Designing a minibinder against a Pseudomonas syringae AAA ATPase

How does a small protein hold a surface that is both oily and charged? This site, on an AAA ATPase from the Pseudomonas syringae group, mixes leucines with glutamates and arginines, so a binder must cover hydrocarbon without stranding charges away from water. Every structure and outcome here is computed, with no affinity measurement behind it.

Target sequence: MDYRRIRGMDSGQRLAFEELVCQLARREPPAADAEFKRIEGAGGDGGIEAYWLLSDGSEIGYQAKYYLKAGDIDWANIDDSVKRALQSHPSLTKYVVALACDLTDRSGKQGGGRRGWEHWEAHKEKWTSYVPSDQTVEFVPWTASDLTH

Starting binder: MMSPETIRRIAERLAALIRRDIEERGLSPAEAARETIFAEFLENEPTAEELEEVMDQVDEFEAQ

Backbone model:
Amino acid sequence: MDYRRIRGMDSGQRLAFEELVCQLARREPPAADAEFKRIEGAGGDGGIEAYWLLSDGSEIGYQAKYYLKAGDIDWANIDDSVKRALQSHPSLTKYVVALACDLTDRSGKQGGGRRGWEHWEAHKEKWTSYVPSDQTVEFVPWTASDLTH
Amino acid sequence: MMSPETIRRIAERLAALIRRDIEERGLSPAEAARETIFAEFLENEPTAEELEEVMDQVDEFEAQ
């Protein structure tokens, strides 16, 4: 896998946010013996930028979605990433979606903030339906407030 | 584009802020890292390469 191909061809803010999410994720080991893995490659992503592999074979996956405003979120794009992650990583038990915005958009002041969380809950319900009935995956947002708290 | 001197200065500052948040504010290591590193990302808008270099040096400062 050409580890440096993306860095040499494209260094925009989207790639920088992906790097940020990976750097933060690797600093939150779920266990002392867990292994952190970066996913890079020409074959496209499997819906995960990086993951922790636990000793029991389970995985915690991280996906970065560079959206600066809740109203700009392309939820269908996130749905597709979740599908690919669940297909390529059947041992996932937790999937983190990092966003560069809050889901509660208080800058608008008129119901917009609740719409962000309403979208999250509706799409989480959809993503849960993708998971086989004998498995459980926790879907967790990393919003701007979560990243700056 | 950040100079090597600027990268080193930022990394040293981030490592110091992370340590302070853990020691003085009672934050977990993860909380301290998220707060300080994401704030730096928003403020300076580093490239992926610059951020990787900064974080490599943060790791070095923390390992001392």
């Amino acid at each position: 896998m050409d580890y440096r191909r993306i860095r040499g061809m494209d260094s925009g803010q989207r790639l920088a946010f992906e790097e940020l999410v990976c750097q933060l994720a690797r600093r939150e080991p779920p266990a002392a013996d867990a292994e952190f893995k970066r996913i890079e490659g020409a074959g496209g992503d499997g819906g995960i930028e990086a993951y922790w592999l636990l000793s029991d074979g389970s995985e915690i996956g991280y996906q970065a979605k560079y959206y600066l405003k809740a109203g700009d979120i392309d939820w269908a794009n996130i749905d597709d990433s979740v599908k690919r992650a669940l297909q390529s990583h059947p041992s996932l038990t937790k999937y983190v979606v990092a966003l560069a915005c809050d889901l509660t958009d208080r800058s608008g002041k008129q119901g917009g903030g609740r719409r962000g969380w309403e979208h999250w809950e509706a799409h989480k319900e959809k993503w849960t339906s993708y998971v086989p009935s004998d498995q459980t995956v926790e879907f967790v947002p990393w919003t701007a407030s979560d990243l700056t708290h | 584009m950040m100079s090597p001197e600027t990268i080193r200065r930022i990394a040293e500052r981030l490592a110091a802020l992370i340590r302070r948040d853990i020691e003085e504010r009672g934050l977990s290591p993860a909380e301290a890292a998220r707060e300080t590193i994401f704030a730096e990302f928003l403020e300076n808008e580093p490239t992926a390469e610059e951020l990787e270099e900064v974080m490599d040096q943060v790791d070095e400062f923390e390992a001392q």

The binder meets the target through helices 2 and 3. Each design edits the incumbent, the best binder so far, and is judged against it. We begin with the starting binder in that role.

1. Problem: Binder E31 and E49 graze target H149 and R7, respectively, while E62 forms a salt bridge with target R27. Could E31A, E49A and E62G cost the binder some of its grip? Solution: Yes, the predicted grip loosens sharply. A31 still grazes, but A49 and G62 lose contact. Binder R34 gains a hydrogen bond to the target's D146 backbone, apparently too little to offset the lost bridge and glycine's tendency to fray helices.

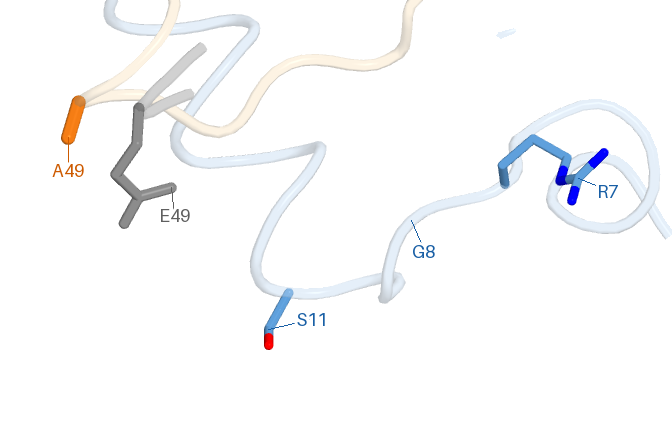
E49A near target R7, G8 and S11, with the old side chain gray, the new one orange and target residues blue. Dashes in these pictures mark polar contacts in a single prediction; the text counts only contacts that most of the models share.

2. Problem: Binder F38 nestles among target L20, A144, L147 and T148, loop residue P46 brushes target Q13 and A16, and E52 faces the like-charged target E19. Consider F38Y, P46D and E52D. Do they raise, lower or preserve binding? Solution: They lower predicted binding greatly, leaving no reliable bound arrangement. Tyrosine's hydroxyl may sit badly in a largely nonpolar pocket, though either aspartate could contribute.

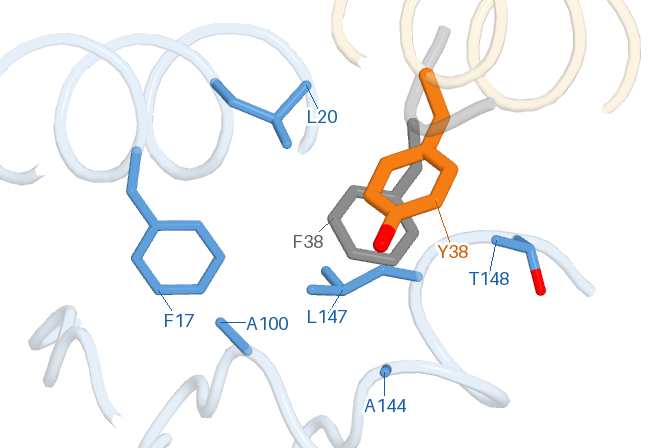
F38Y among target F17, L20, A144, L147 and T148.

3. Problem: Binder R34 pairs with target E28 and lies against target L147, while E45 and E49 skim target Q13 and R7. Do R34H, E45D and E49R render the binder less effective? Solution: Yes, it is predicted to be less effective. H34 touches target L24 and W142 and hydrogen-bonds to E28, but the salt bridge is gone. D45 and R49 hold nothing, and binder E35 and F38 shed contacts. Mostly neutral histidine may be a poorer partner for glutamate.

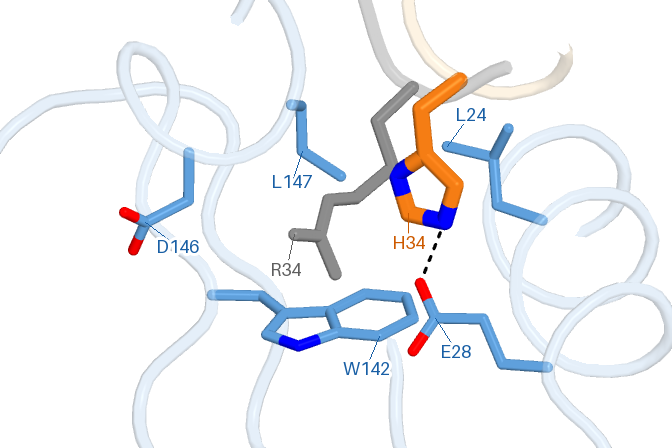
R34H beside target L24, E28, W142 and L147.

4. Problem: Binder E45 brushes target Q13, and M55 rests on target Q23 and R27. Do E45N and M55F improve binding? Solution: No, predicted binding is much worse. Both new residues keep the old partners, and binder I37 even gains target L20. The contacts do not explain the loss.

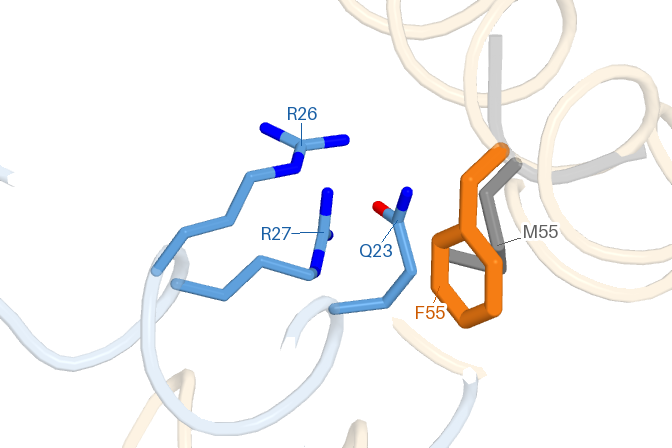
M55F beside target Q23, R26 and R27.

5. Problem: Binder T47 grazes target A16, A48 sits against target L15, and E62 bridges to target R27. Can I order T47P, A48P and E62L without worrying about losing binding? Solution: No, binding is expected to drop steeply, and the binder cannot be placed with confidence. Adjacent prolines may distort the entry to helix 3, while leucine cannot pair with a charge.

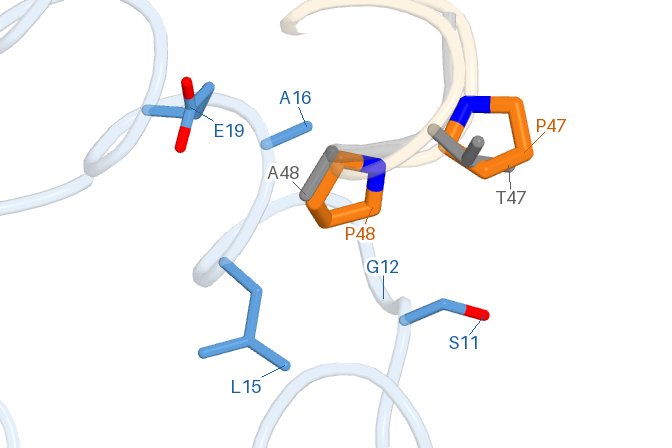
A48P and T47P near target L15, A16 and E19, with the variant laid onto the earlier pose.

6. Problem: Now leave binder T47 alone. Could just A48P and E62L, at the contacts with target L15 and R27, weaken the grip? Solution: Yes, the modelled grip loosens greatly. The binder docks in a shifted position, with P48 against target L15 and A16 and L62 disengaged. Binder I37 trades target L24 for L20. Comparison with design 5 suggests that T47P adds disruption but is not needed for a large loss.

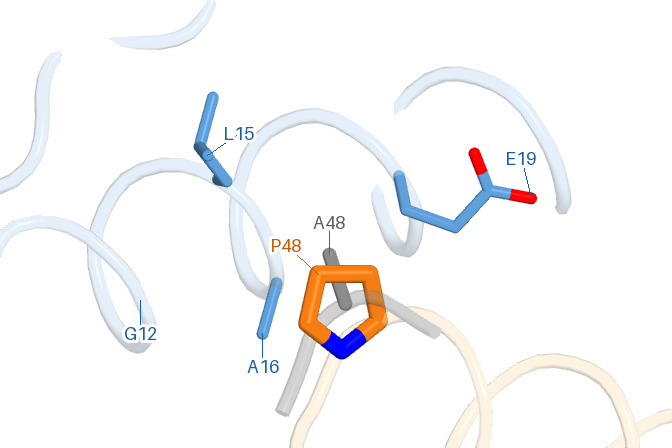
A48P beside target G12, L15, A16 and E19.

7. Problem: Binder F38 fills the pocket by target L20 and L147, A48 meets target L15, and E52 neighbors target E19. Consider F38S, A48I and E52Y. Which way does binding move? Solution: Far downward in the prediction, with no trustworthy complex. Serine probably leaves the pocket empty, and isoleucine may crowd the space that alanine fitted.

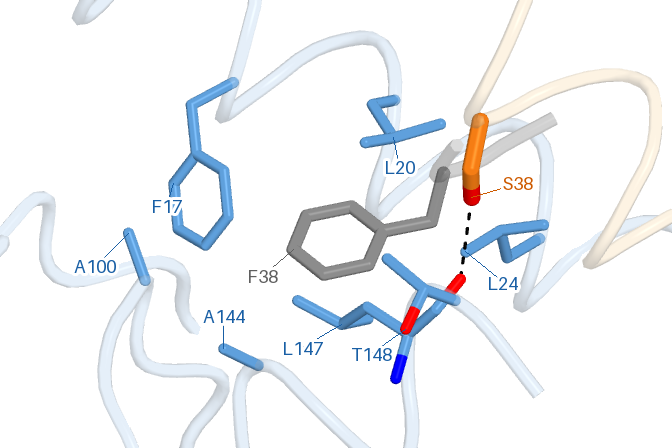
F38S among target F17, L20, L24, A144 and L147.

8. Problem: Binder E31 skims target H149, V58 skims target R27, and D59 forms salt bridges with target R26 and R27. Do E31N, V58Y and D59W make the binder less effective? Solution: Yes, far less by prediction, and its placement becomes uncertain. Bulky aromatics likely cannot replace a carboxylate between arginines.

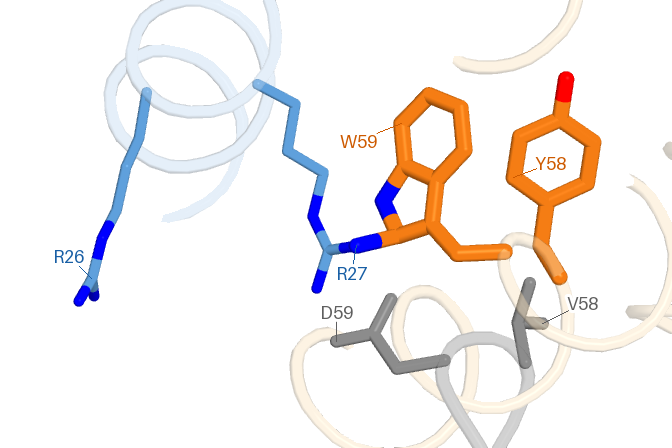
D59W and V58Y beside target R26 and R27.

9. Problem: Binder I37 touches target L24, F41 covers target A16, F17 and L20, and A48 meets target L15. Do I37V, F41I and A48N improve binding? Solution: No, computed binding is far worse, without a convincing docked structure. Valine and isoleucine are still oily, but may be too small to cover this patch.

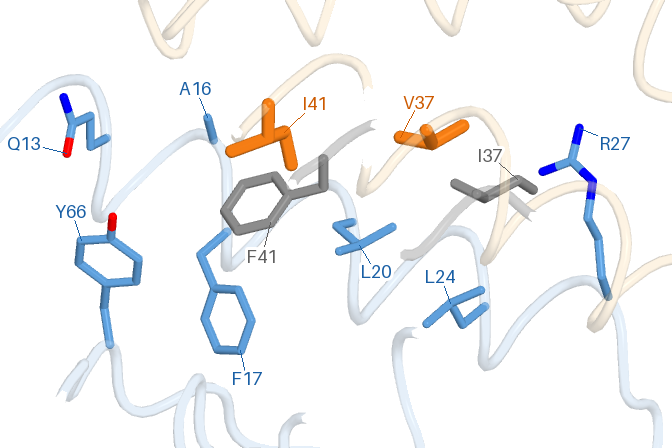
F41I and I37V near target A16, F17, L20 and L24.

10. Problem: Binder R34 pairs with target E28, F41 lies over target A16, F17 and L20, and M55 leans on target Q23 and R27. Can I safely order R34H, F41R and M55I? Solution: No, predicted binding falls heavily, and no dependable complex emerges. Design 3 stays docked with H34, so suspicion falls on the other edits, especially a charge placed against hydrocarbon.

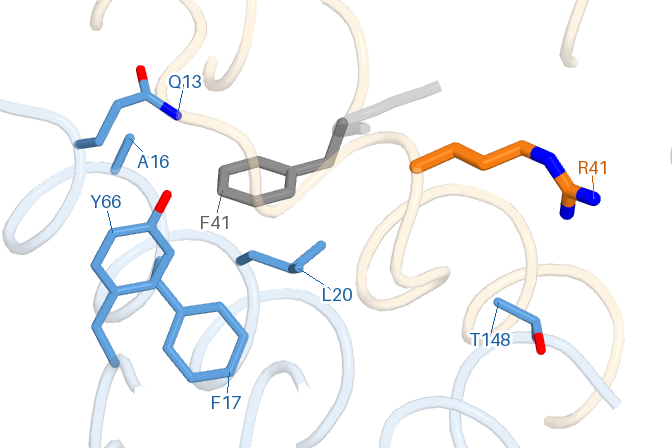
F41R near target A16, F17 and L20, with the variant laid onto the earlier pose.

11. Problem: Binder I37 contacts target L24, and F41 spans target A16, F17 and L20. Could I37M and F41L cost some grip? Solution: Yes, the predicted grip is much looser. M37 keeps its partner, but L41 has no lasting hold on the target. This suggests that position 41 needs the ring's reach and breadth as well as its oiliness.

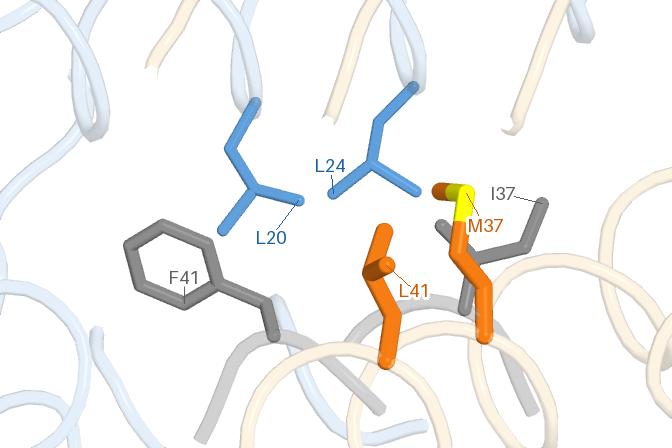
F41L and I37M near target L20 and L24, with the old binder laid onto the new pose.

12. Problem: Binder E45, T47 and E49 lightly touch target Q13, A16 and R7, respectively. Consider E45P, T47V and E49N. Does binding rise, fall or hold? Solution: It is predicted to fall a long way, with the binding position unresolved. Such faint contacts hardly explain this. Perhaps the loop changes shape, or valine removes a hydroxyl that caps helix 3.

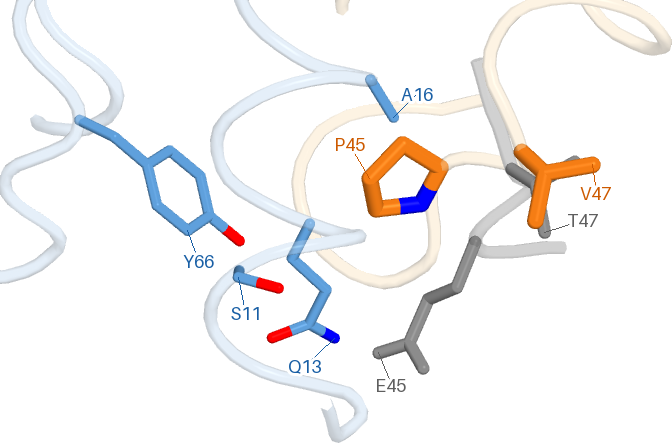
E45P and T47V near target S11, Q13, A16 and Y66.

13. Problem: Binder E35 makes a backbone-to-backbone hydrogen bond with target L147 and lies along target T148 and H149, while F38 occupies the adjoining pocket. Do E35D and F38K leave the binder less effective? Solution: Yes, less effective in the model. D35 lacks the backbone bond and only grazes its neighbors. K38 hydrogen-bonds to the target's A144 backbone, probably a poor exchange for the ring's packing.

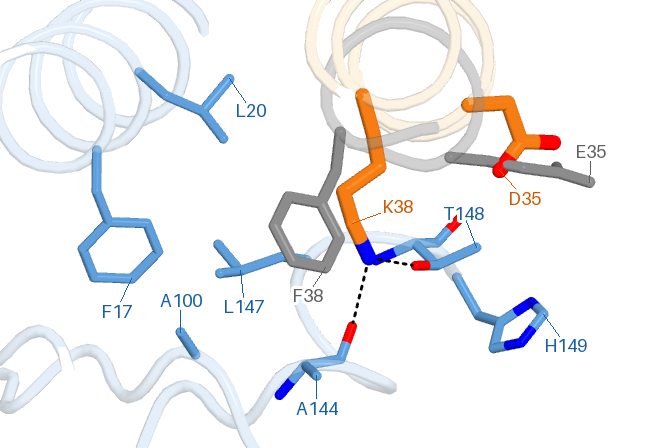
F38K and E35D near target L20, A144, L147, T148 and H149.

14. Problem: Binder A30 touches target E28, E31 brushes target H149, and E62 pairs with target R27. Do A30S, E31K and E62D improve binding? Solution: No, they make predicted binding much worse. Yet S30 keeps its contact, D62 keeps the salt bridge, and K31 settles against target H149 and hydrogen-bonds to its backbone. These contacts offer no explanation.

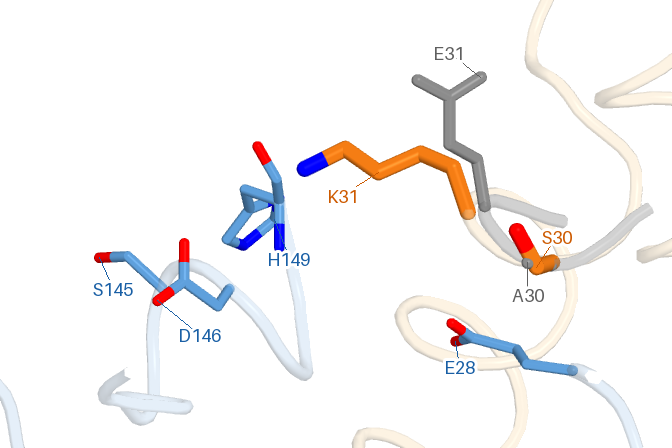
A30S and E31K near target E28, D146 and H149.

15. Problem: Binder F38 sits between target L20 and L147, and A48 lies close against target L15. Can I order F38K and A48V without risking binding? Solution: No, expect a severe drop, with no credible docking. Design 13 stays docked with K38, so branched valine may add strain at 48, although the designs also differ at 35.

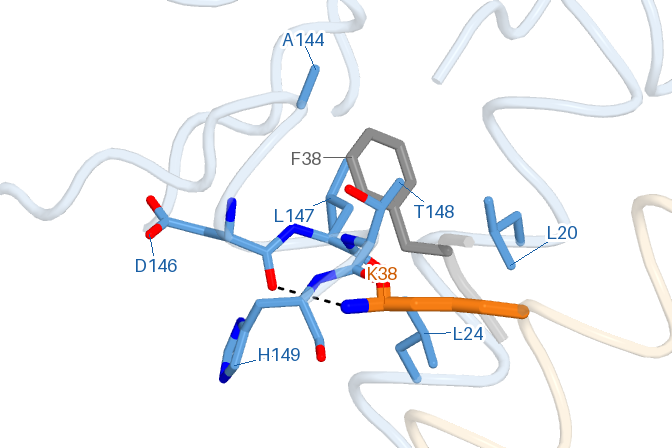
F38K among target L20, L24, A144, L147 and T148.

16. Problem: Binder L14, in helix 1, has no regular contact with the target, and A33 rests against target R27. Could L14I and A33S cost the binder some grip? Solution: No, the predicted grip tightens. S33 hydrogen-bonds to target R27, and binder I37 now touches that arginine too. The hydroxyl plausibly helps, though I14, still away from the target, could act through the fold. Both edits carry forward in the new incumbent.

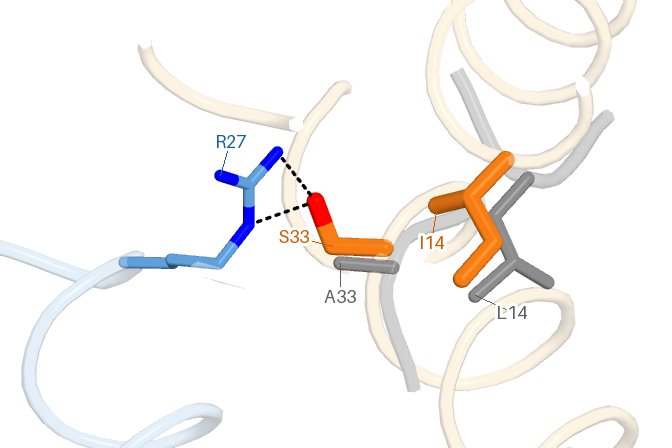
A33S and L14I, shown with target R27.

17. Problem: Binder E31 grazes target H149, S33 hydrogen-bonds to target R27, and E52 sits near the like charge of target E19. Consider E31R, S33Q and E52R. Do they raise, lower or preserve binding? Solution: They raise predicted binding, and all three enter the incumbent. R31 lies against target H149 and bonds to its backbone. Q33 hydrogen-bonds to both the side chain and backbone of target R27, which binder I37 releases. R52 forms a salt bridge with target E19, though it approaches positive target R38. Turning repulsion into attraction is a plausible cause, but no edit is isolated, and design 14 warns that the H149 contact guarantees nothing.

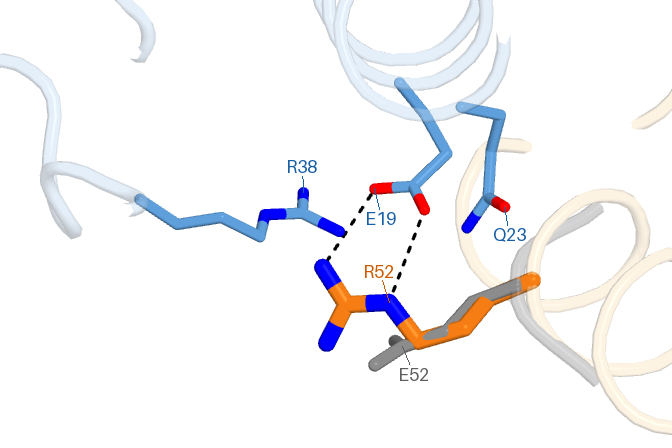
E52R beside target E19, Q23 and R38.

18. Problem: Binder E35 bonds to the target's L147 backbone, L51 rests on target E19 and L20, and M55 on target Q23 and R27. Do E35R, L51W and M55R render the binder less effective? Solution: Yes, it is modelled as less effective. W51 adds hydrogen bonds to target Q23, and R55 bridges to target E19. R35 keeps the backbone bond but loses target H149, and binder Q33 loses its backbone bond to target R27. R55 also nears target R26 and R38, so repulsion may outweigh the gains.

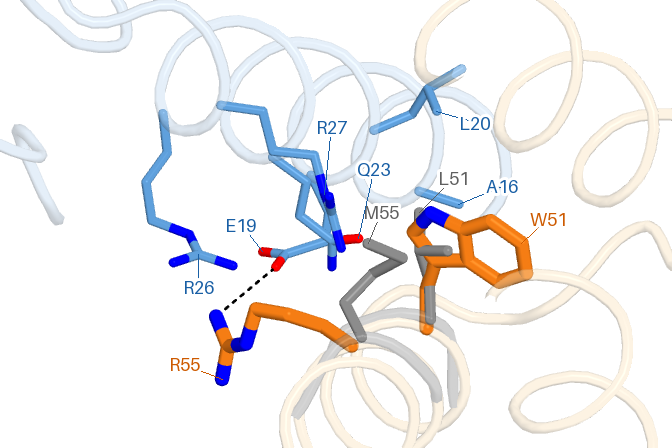
L51W and M55R near target E19, L20, Q23, R26 and R27.

19. Problem: Binder F38 fills its pocket by target L20 and L147, V58 brushes target R27, and D59 pairs with target R26 and R27. Do F38S, V58D and D59K improve binding? Solution: No, predicted binding is far worse, and no placement is reliable. The likely reasons are an emptied pocket and a lysine facing arginines.

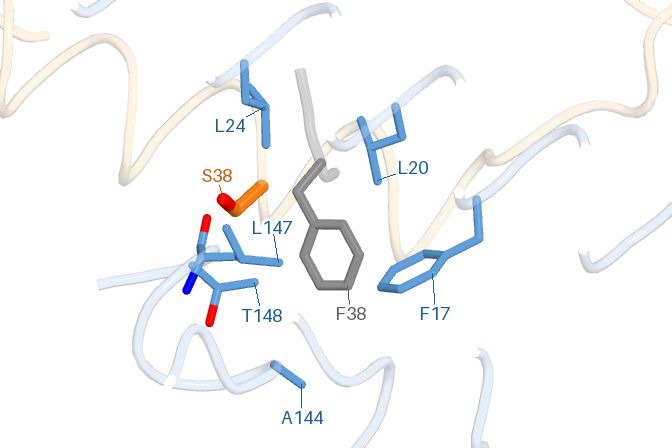
F38S near target L20, A144, L147 and T148, with the variant laid onto the earlier pose.

The best overall is design 17, which carries L14I, E31R, A33Q and E52R relative to the start. It is predicted to bind far better than the starting binder, with a confidently modelled interface.

Final binder: MMSPETIRRIAERIAALIRRDIEERGLSPARAQRETIFAEFLENEPTAEELREVMDQVDEFEAQ

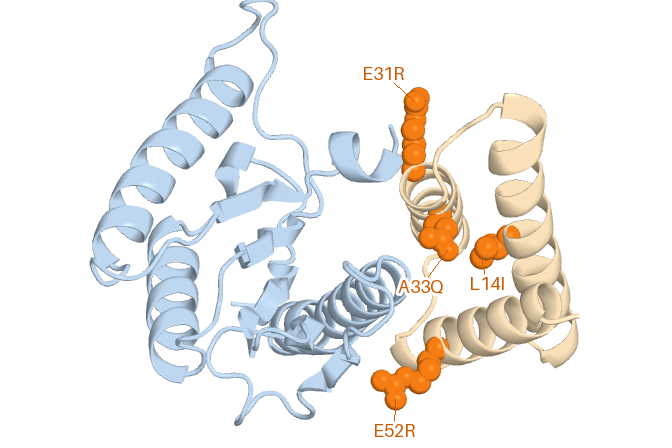
The final complex, with the target pale blue, the binder pale orange and side chains that differ from the start as orange spheres.

What does this target want? Since edits always come in groups, each preference is an inference. The predictions favor a nonpolar center, with binder F38 and F41 flanking target L20, supported by I37 and L51. They also favor keeping A48 small against target L15, M55 against target Q23 and R27, and E35 beside the target's C-terminal residues.

Around that center, they favor matched charges: binder R34 for target E28, R52 for target E19, and D59 and E62 for the target's R26 and R27 patch. A hydrogen-bonding side chain at binder 33 suits target R27, and R31 can engage target H149. They disfavor shrinking or charging the central phenylalanines, prolines near the start of helix 3, and positive residues at binder 55 or 59, where the target's arginines lie close.